# Mutating a minibinder against a ubiquitin-like protein

The binder covers a largely hydrophobic face of the target's β-sheet and the loops around it. The target is a ubiquitin-like domain-containing protein from the plant order Lamiales, and the binder is a helical minibinder of 77 residues. All structures and outcomes here are model predictions, not experimental measurements.

Target sequence: MKLVAELLTGSLFYVEVKEDDTVGDLKREIGDQENLPTDRLIFILDDFYNNRTLMDNNETPLKDYGVRDSSHIYIFFEPADDIDSPTSCPKDSASNEPSSPNAAVT

Starting design: NNMPSLSKKLRKIMLLLMKIYKKYYKIYRKKFSKKMAIRLVFKDSKFRKRVIRVAKKNGASKDQTNYLFYVLMMQVQ

Predicted starting complex, target first:
Amino acid sequence: MKLVAELLTGSLFYVEVKEDDTVGDLKREIGDQENLPTDRLIFILDDFYNNRTLMDNNETPLKDYGVRDSSHIYIFFEPADDIDSPTSCPKDSASNEPSSPNAAVT
Amino acid sequence: NNMPSLSKKLRKIMLLLMKIYKKYYKIYRKKFSKKMAIRLVFKDSKFRKRVIRVAKKNGASKDQTNYLFYVLMMQVQ
């Protein structure tokens, strides 16, 4: 099935996936096709009849989110840098992984 | 709904972006349903350009601006 992907700039492109592909498979395909950081991709399904759906489970088949041929996907990114206020934070003590901005893409 | 943690700077920018969103939403809401008005605002090229311009003017990087647009979209749906 062929999907329409859209960036904030208004750029549109097609991506082709198998009907049984997962969200993770789509992230890999888009990351490879467009040279985007696979591990930072955020996908929003834009369904005309429903609210927008965050597709955040990489293991979930696209069809289970309601993705079908000609579905429209918004593409966003987690920031590569720390968001400007890491201070109060969480403690996995880690700083989180925002420090690994492009590793999964390469 | 699910709001990631934002810096003080980014929260200030989000307040500005929300004001811009409400202006465009009010215009579209005169002719369209709530759901359609929200959709049309986020498709509007003038809205997108204004969001990018305002965020950059207030110190957001390109990545931060992209992320703030996502947060705005999910917050208002």
């Amino acid at each position: 099935m062929k999907l329409v992907a859209e960036l904030l700039t208004g750029s549109l492109f097609y991506v082709e996936v198998k009907e049984d592909d997962t969200v993770g498979d789509l992230k890999r395909e888009i990351g490879d096709q467009e040279n985007l950081p696979t591990d930072r991709l955020i996908f929003i399904l834009d369904d005309f009849y429903n609210n927008r759906t965050l597709m955040d489970n990489n293991e979930t088949p696209l069809k289970d989110y309601g993705v079908r041929d000609s579905s429209h996907i918004y593409i966003f990114f987690e920031p590569a840098d720390d968001i400007d206020s890491p201070t109060s934070c969480p403690k996995d003590s880690a700083s989180n992984e925002p420090s690994s901005p492009n590793a999964a893409v390469t | 709904n699910n709001m990631p943690s934002l810096s003080k700077k980014l929260r200030k920018i989000m307040l500005l972006l929300m004001k811009i969103y409400k202006k465009y939403y009010k215009i579209y809401r005169k002719k369209f349903s709530k759901k359609m008005a929200i959709r049309l605002v986020f498709k509007d090229s003038k809205f997108r350009k204004r969001v990018i311009r305002v965020a950059k003017k207030n110190g957001a990087s390109k990545d931060q601006t992209n992320y703030l647009f996502y947060v705005l979209m999910m917050q208002v749906q």

Each trial mutates the best design so far and is compared with it.

## Helix 4 on the sheet

Trial 1 combines Y67F and Y67's helix 4 neighbour mutation F69N. The binder's Y67 rests against target I42 and P79, and its F69 against target L8 and F76. The variant is a far poorer predicted binder and is dropped. The model cannot place it reliably on the target. The cause could be the lost hydroxyl, the exchange of a ring for a small amide that is unfavourable in helices, or both.

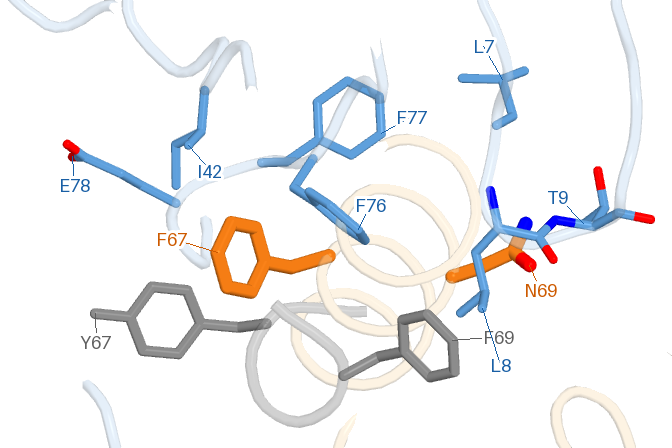
Y67F and F69N laid onto the earlier pose near target L8, I42 and F76, with old side chains gray, new ones orange and target residues blue. Each close-up shows one of several predicted models, with close polar atoms joined by dashes; the discussion ignores those that don't recur across predictions.

## The binder's N-terminal region

Trial 2 makes L6I, at a loop leucine with no stable contact to the target. The mutation is predicted to be tolerated, with no real gain, and is not kept. Isoleucine finds no lasting partner either, which probably explains the indifference.

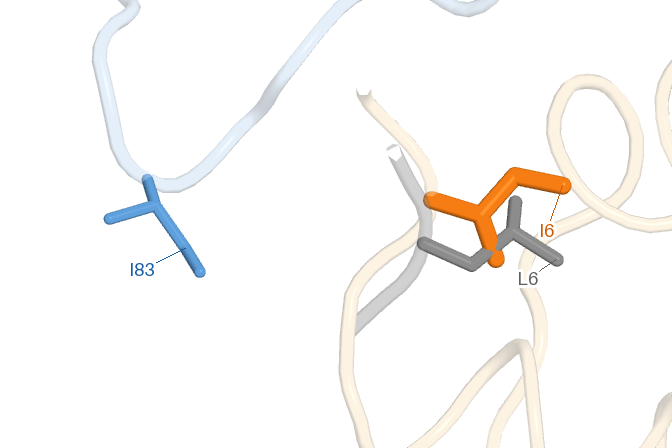
L6I, shown with target I83.

In trial 3, K9R replaces a helix 1 lysine that only grazes target D84. The design ranks about level, and the lysine stays. Arginine preserves the positive charge but holds no contact, suggesting that the brush with the aspartate matters little.

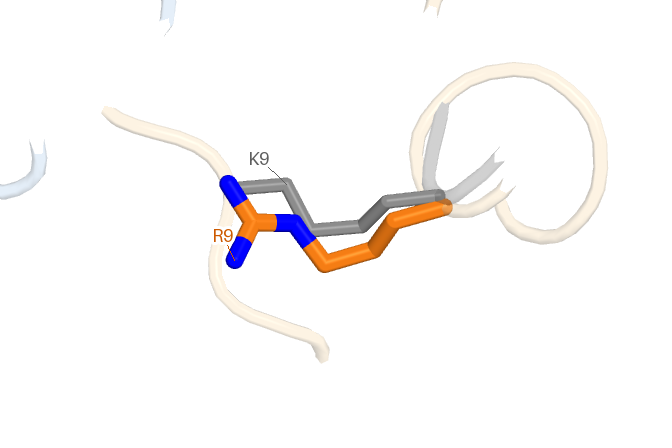
K9R, with the old binder laid onto the new pose and no target residue close enough to draw.

Trial 4 tests S7T, at a loop serine also in marginal contact with target D84. The score is essentially unchanged, so the starting design remains the best so far. Threonine, a similar small alcohol, does not engage the target consistently.

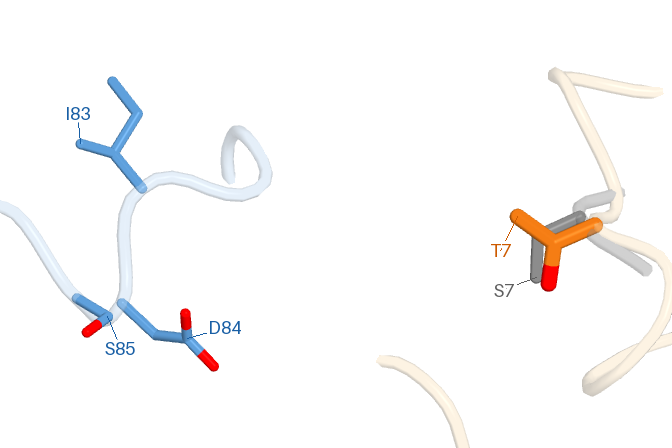
S7T beside target I83, D84 and S85.

## The patch around target L8 and F76

Trial 5 introduces F69P, replacing the binder ring that lies against target L8 and F76. The mutation is predicted to be severely damaging and is discarded. No dependable binding arrangement emerges. Proline lacks a backbone NH and tends to kink helices, so it probably distorts helix 4, which supplies much of the interface.

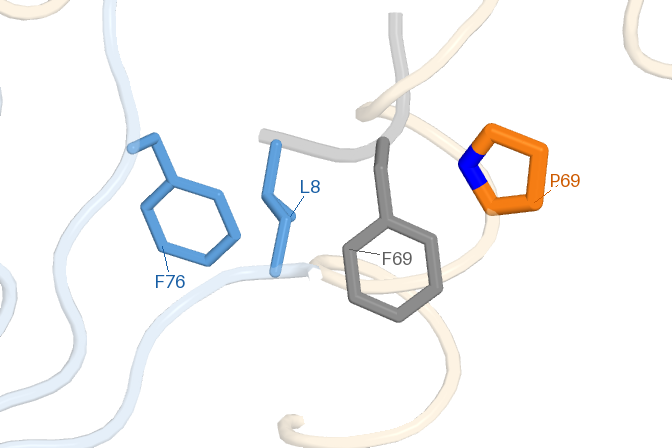
F69P with target L8 and F76.

Trial 6 replaces the same phenylalanine, and its contacts with target L8 and F76, through F69Q. This variant is a better predicted binder and becomes the best design so far. Glutamine touches only target L8, and the binder shifts. Its R39 gains a hydrogen bond to the backbone of target N50, while approaching the like-charged target R52. Binder I52 moves from target L8 to T9, and binder R48 loses its hydrogen bonds to the backbone of target L7 and L8. Glutamine suits a helix better than asparagine or proline, and the gain may come from the rearrangement as a whole.

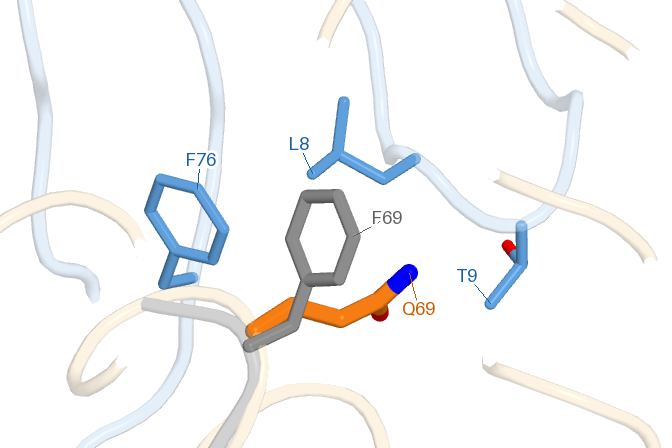
F69Q among target L8, T9 and F76.

## The target's D46 loop and the adjoining strands

Trial 7 makes R39H in helix 2. The binder's arginine forms a salt bridge with target D46, hydrogen-bonds to the backbone of target D47, F48 and N50, and lies against target F48 and R52. The design ranks far lower and is set aside. Its position on the target becomes uncertain, plausibly because the shorter, mostly neutral histidine cannot sustain this network.

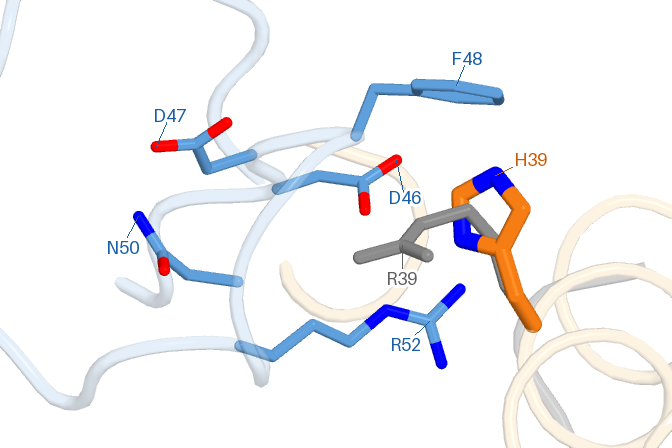
R39H laid onto the earlier pose, with target D46, D47, F48, N50 and R52.

Trial 8 pairs K35F in helix 2 with N66S in helix 4. Binder K35 skims target Y49, N50 and N51, while binder N66 contacts target F76 and F77 and hydrogen-bonds to the latter's backbone. The pair is markedly inferior by the score and is not retained. The model finds no trustworthy complex. Serine may be too short to reach the backbone, or phenylalanine may crowd the loop, and the trial cannot separate these effects.

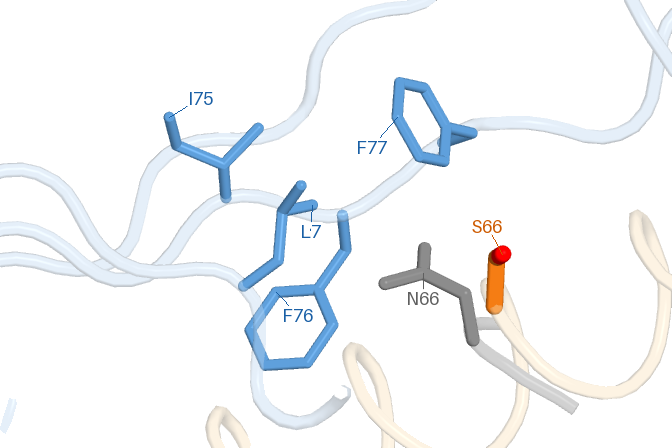
N66S laid onto the earlier pose near target L7, I75, F76 and F77.

In trial 9, M73Y alters a helix 4 methionine nestled among target I44, R52, Y74 and F76. The variant is predicted to bind much more weakly, so methionine stays. There is no reliable placement to inspect, but a broad, rigid ring with a polar tip probably fits poorly where a flexible nonpolar chain can adapt.

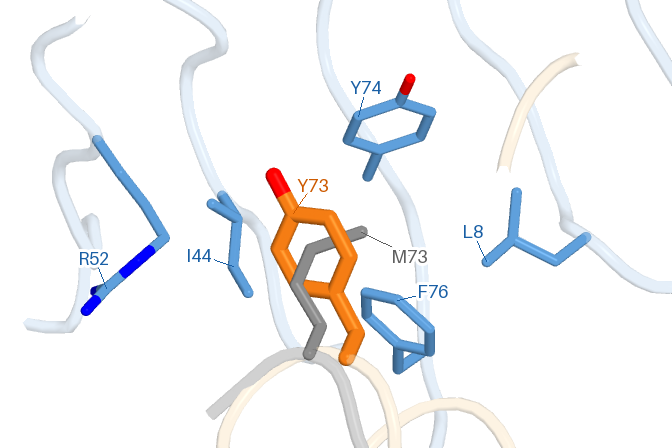
M73Y with target L8, I44, R52, Y74 and F76.

Trial 10 applies R39Y to the binder arginine that pairs with target D46 and bonds to the loop's backbone. The result is a much poorer predicted binder, which is rejected. Again the docking is uncertain. Tyrosine could lie against target F48 but has no positive charge, so aromatic contact seems an inadequate substitute.

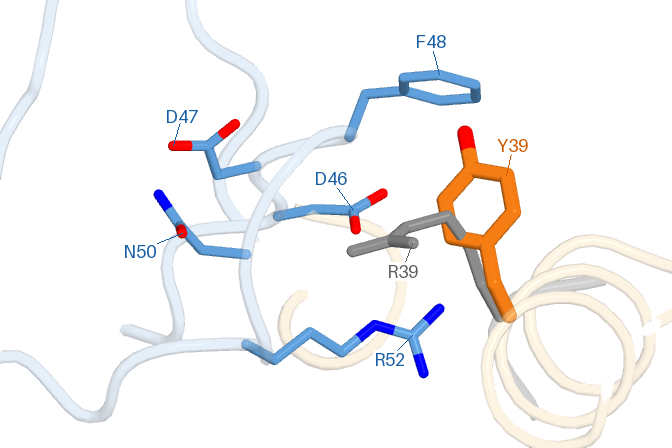
R39Y laid onto the earlier pose, with target D46, D47, F48, N50 and R52.

Trial 11 combines I38T in helix 2 with Q69F. Binder I38 has only glancing contact with target R52, and binder Q69 touches target L8. The combination is predicted to be advantageous, and both mutations are carried forward. The binder shifts again. The backbone of its T38 hydrogen-bonds to target R52, the restored F69 covers target L8, T9 and F76, and binder F42 meets target L8. Binder R39 gives up its bond to target N50 and its closeness to target R52, possibly easing charge repulsion, and binder Q77 stops resting against that arginine.

The reversion's own effect here is unknown. However, this design differs from the start only by I38T and outranks it, so threonine is favoured when position 69 is phenylalanine.

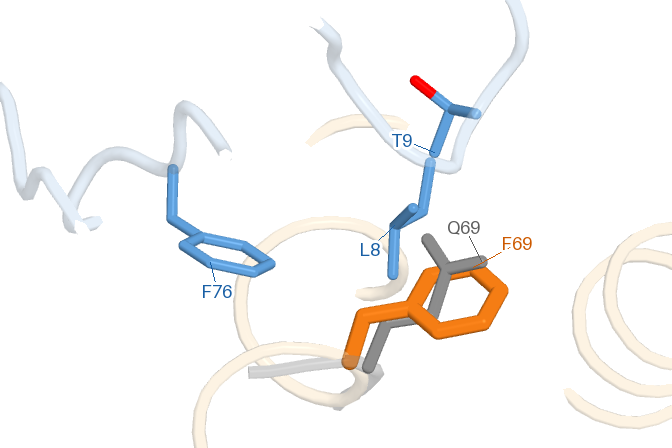
Q69F with target L8, T9 and F76.

## The periphery and helix 2

Trial 12 makes A55S, at a helix 3 alanine that has no persistent target contact. The variant ranks higher and becomes the best design so far. Serine also stays clear of the target, so the contacts do not explain the gain.

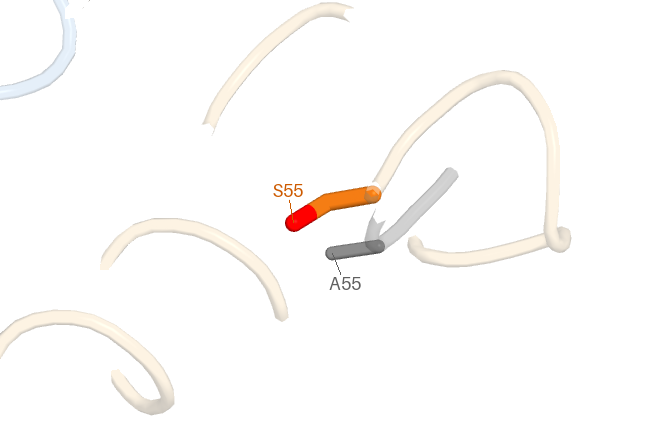
A55S, with no target residue close enough to draw.

Trial 13 repeats R39H in this newer design, where the binder's arginine keeps its salt bridge with target D46 and its contact with target F48. The variant is predicted to bind more weakly, though the drop is smaller than in trial 7, and it is not kept. Histidine still touches target F48 and hydrogen-bonds to target D46, while binder K35 loses contact with target N50. A hydrogen bond appears to replace the charge pair only in part.

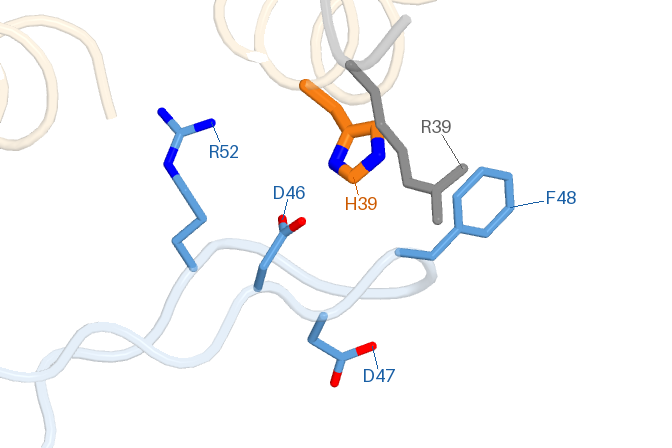
R39H with target D46, D47, F48 and R52.

Trial 14 introduces N2L, at a loop asparagine without a regular partner on the target. The design is superior by the score, and the mutation is adopted. Leucine makes no lasting contact either. Elsewhere, binder Q77 gains a hydrogen bond to target R52, and binder M74 loses contact with target L54. Any benefit seems indirect, and its link to position 2 is unclear.

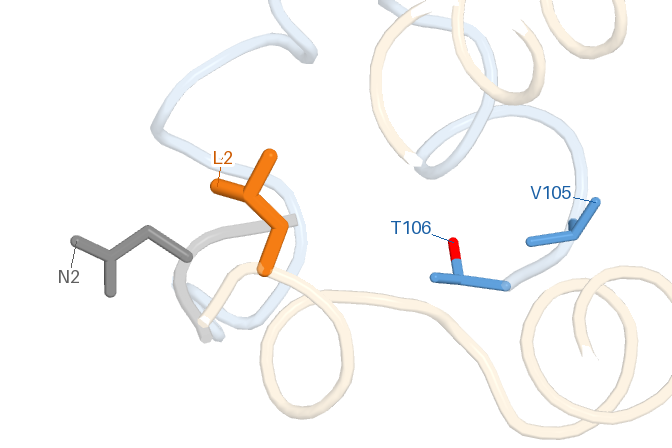
N2L, shown with target V105 and T106.

## Helix 4 near target I44

In trial 15, M73E replaces the binder methionine seated among target I44, R52, Y74 and F76. The mutation is predicted to be highly damaging and is abandoned. The model cannot settle on a complex. Although target R52 offers an opposite charge, burying a carboxylate among mostly hydrophobic groups is probably too costly.

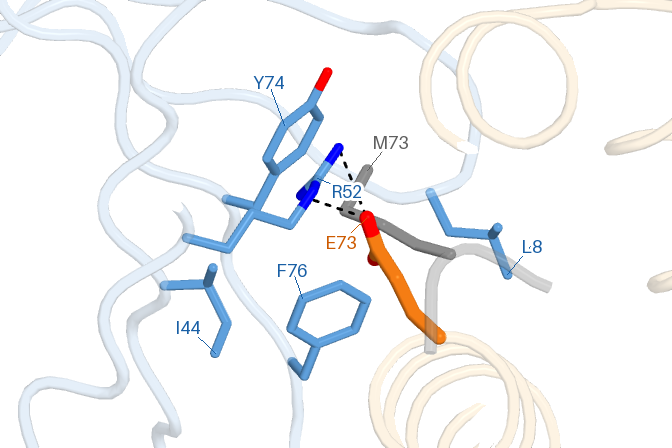
M73E with target L8, I44, R52, Y74 and F76.

Trial 16 makes M74F, at a binder methionine lying lightly against target I44 and L54. The variant ranks far lower and is not kept. Phenylalanine holds no stable contact, binder K62 parts from target T9, and binder Q77 loses a hydrogen bond to target R52. These losses on either side suggest that the ring disturbs the seating of helix 4.

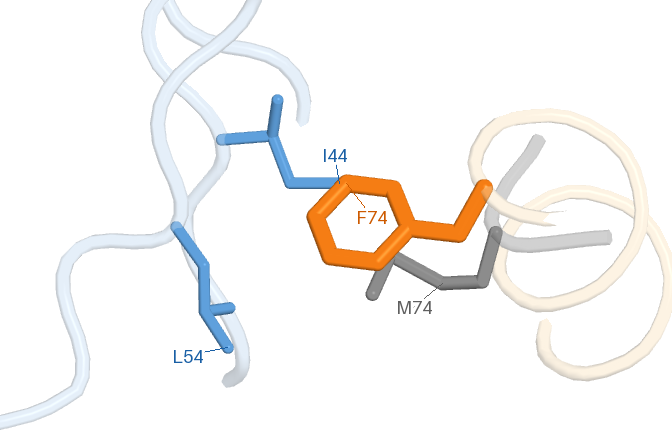
M74F beside target I44 and L54.

## What the target asks of a binder

The overall best design comes from trial 14 and carries N2L, I38T and A55S. It ranks far above the start, and its interface is predicted with confidence.

Final design: NLMPSLSKKLRKIMLLLMKIYKKYYKIYRKKFSKKMATRLVFKDSKFRKRVIRVSKKNGASKDQTNYLFYVLMMQVQ

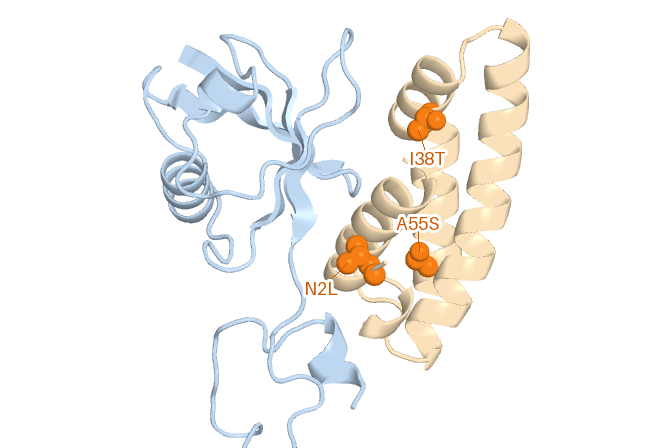
The final complex, with the target pale blue, the binder pale orange and side chains that differ from the start as orange spheres.

The predictions favour an intact helix 4 lying across the target's hydrophobic sheet. Binder position 73 prefers flexible, nonpolar methionine to tyrosine or glutamate, and position 74 prefers methionine to phenylalanine. Position 69 accommodates phenylalanine or glutamine against target L8, but not proline. Binder Y67 and Y70 cover target I42 and its surroundings, and binder N66 hydrogen-bonds to the backbone of target I75 and F77. None of these three is tested alone, so their importance is inferred from the modelled contacts.

Around the sheet, the predictions favour positive side chains facing the target's acids. Binder R39, paired with target D46, outperforms both histidine and tyrosine. The untested binder K43 and R48 form salt bridges with target D46 and E6, respectively. Threonine is preferred to isoleucine at binder position 38, beside target R52. Binder L2 and S55 are favoured without a direct explanation, while conservative changes at positions 6, 7 and 9 make little difference. The changes to avoid, by these predictions, are a proline in helix 4, a ring or acid at position 73, a ring at 74, and loss of the arginine at 39.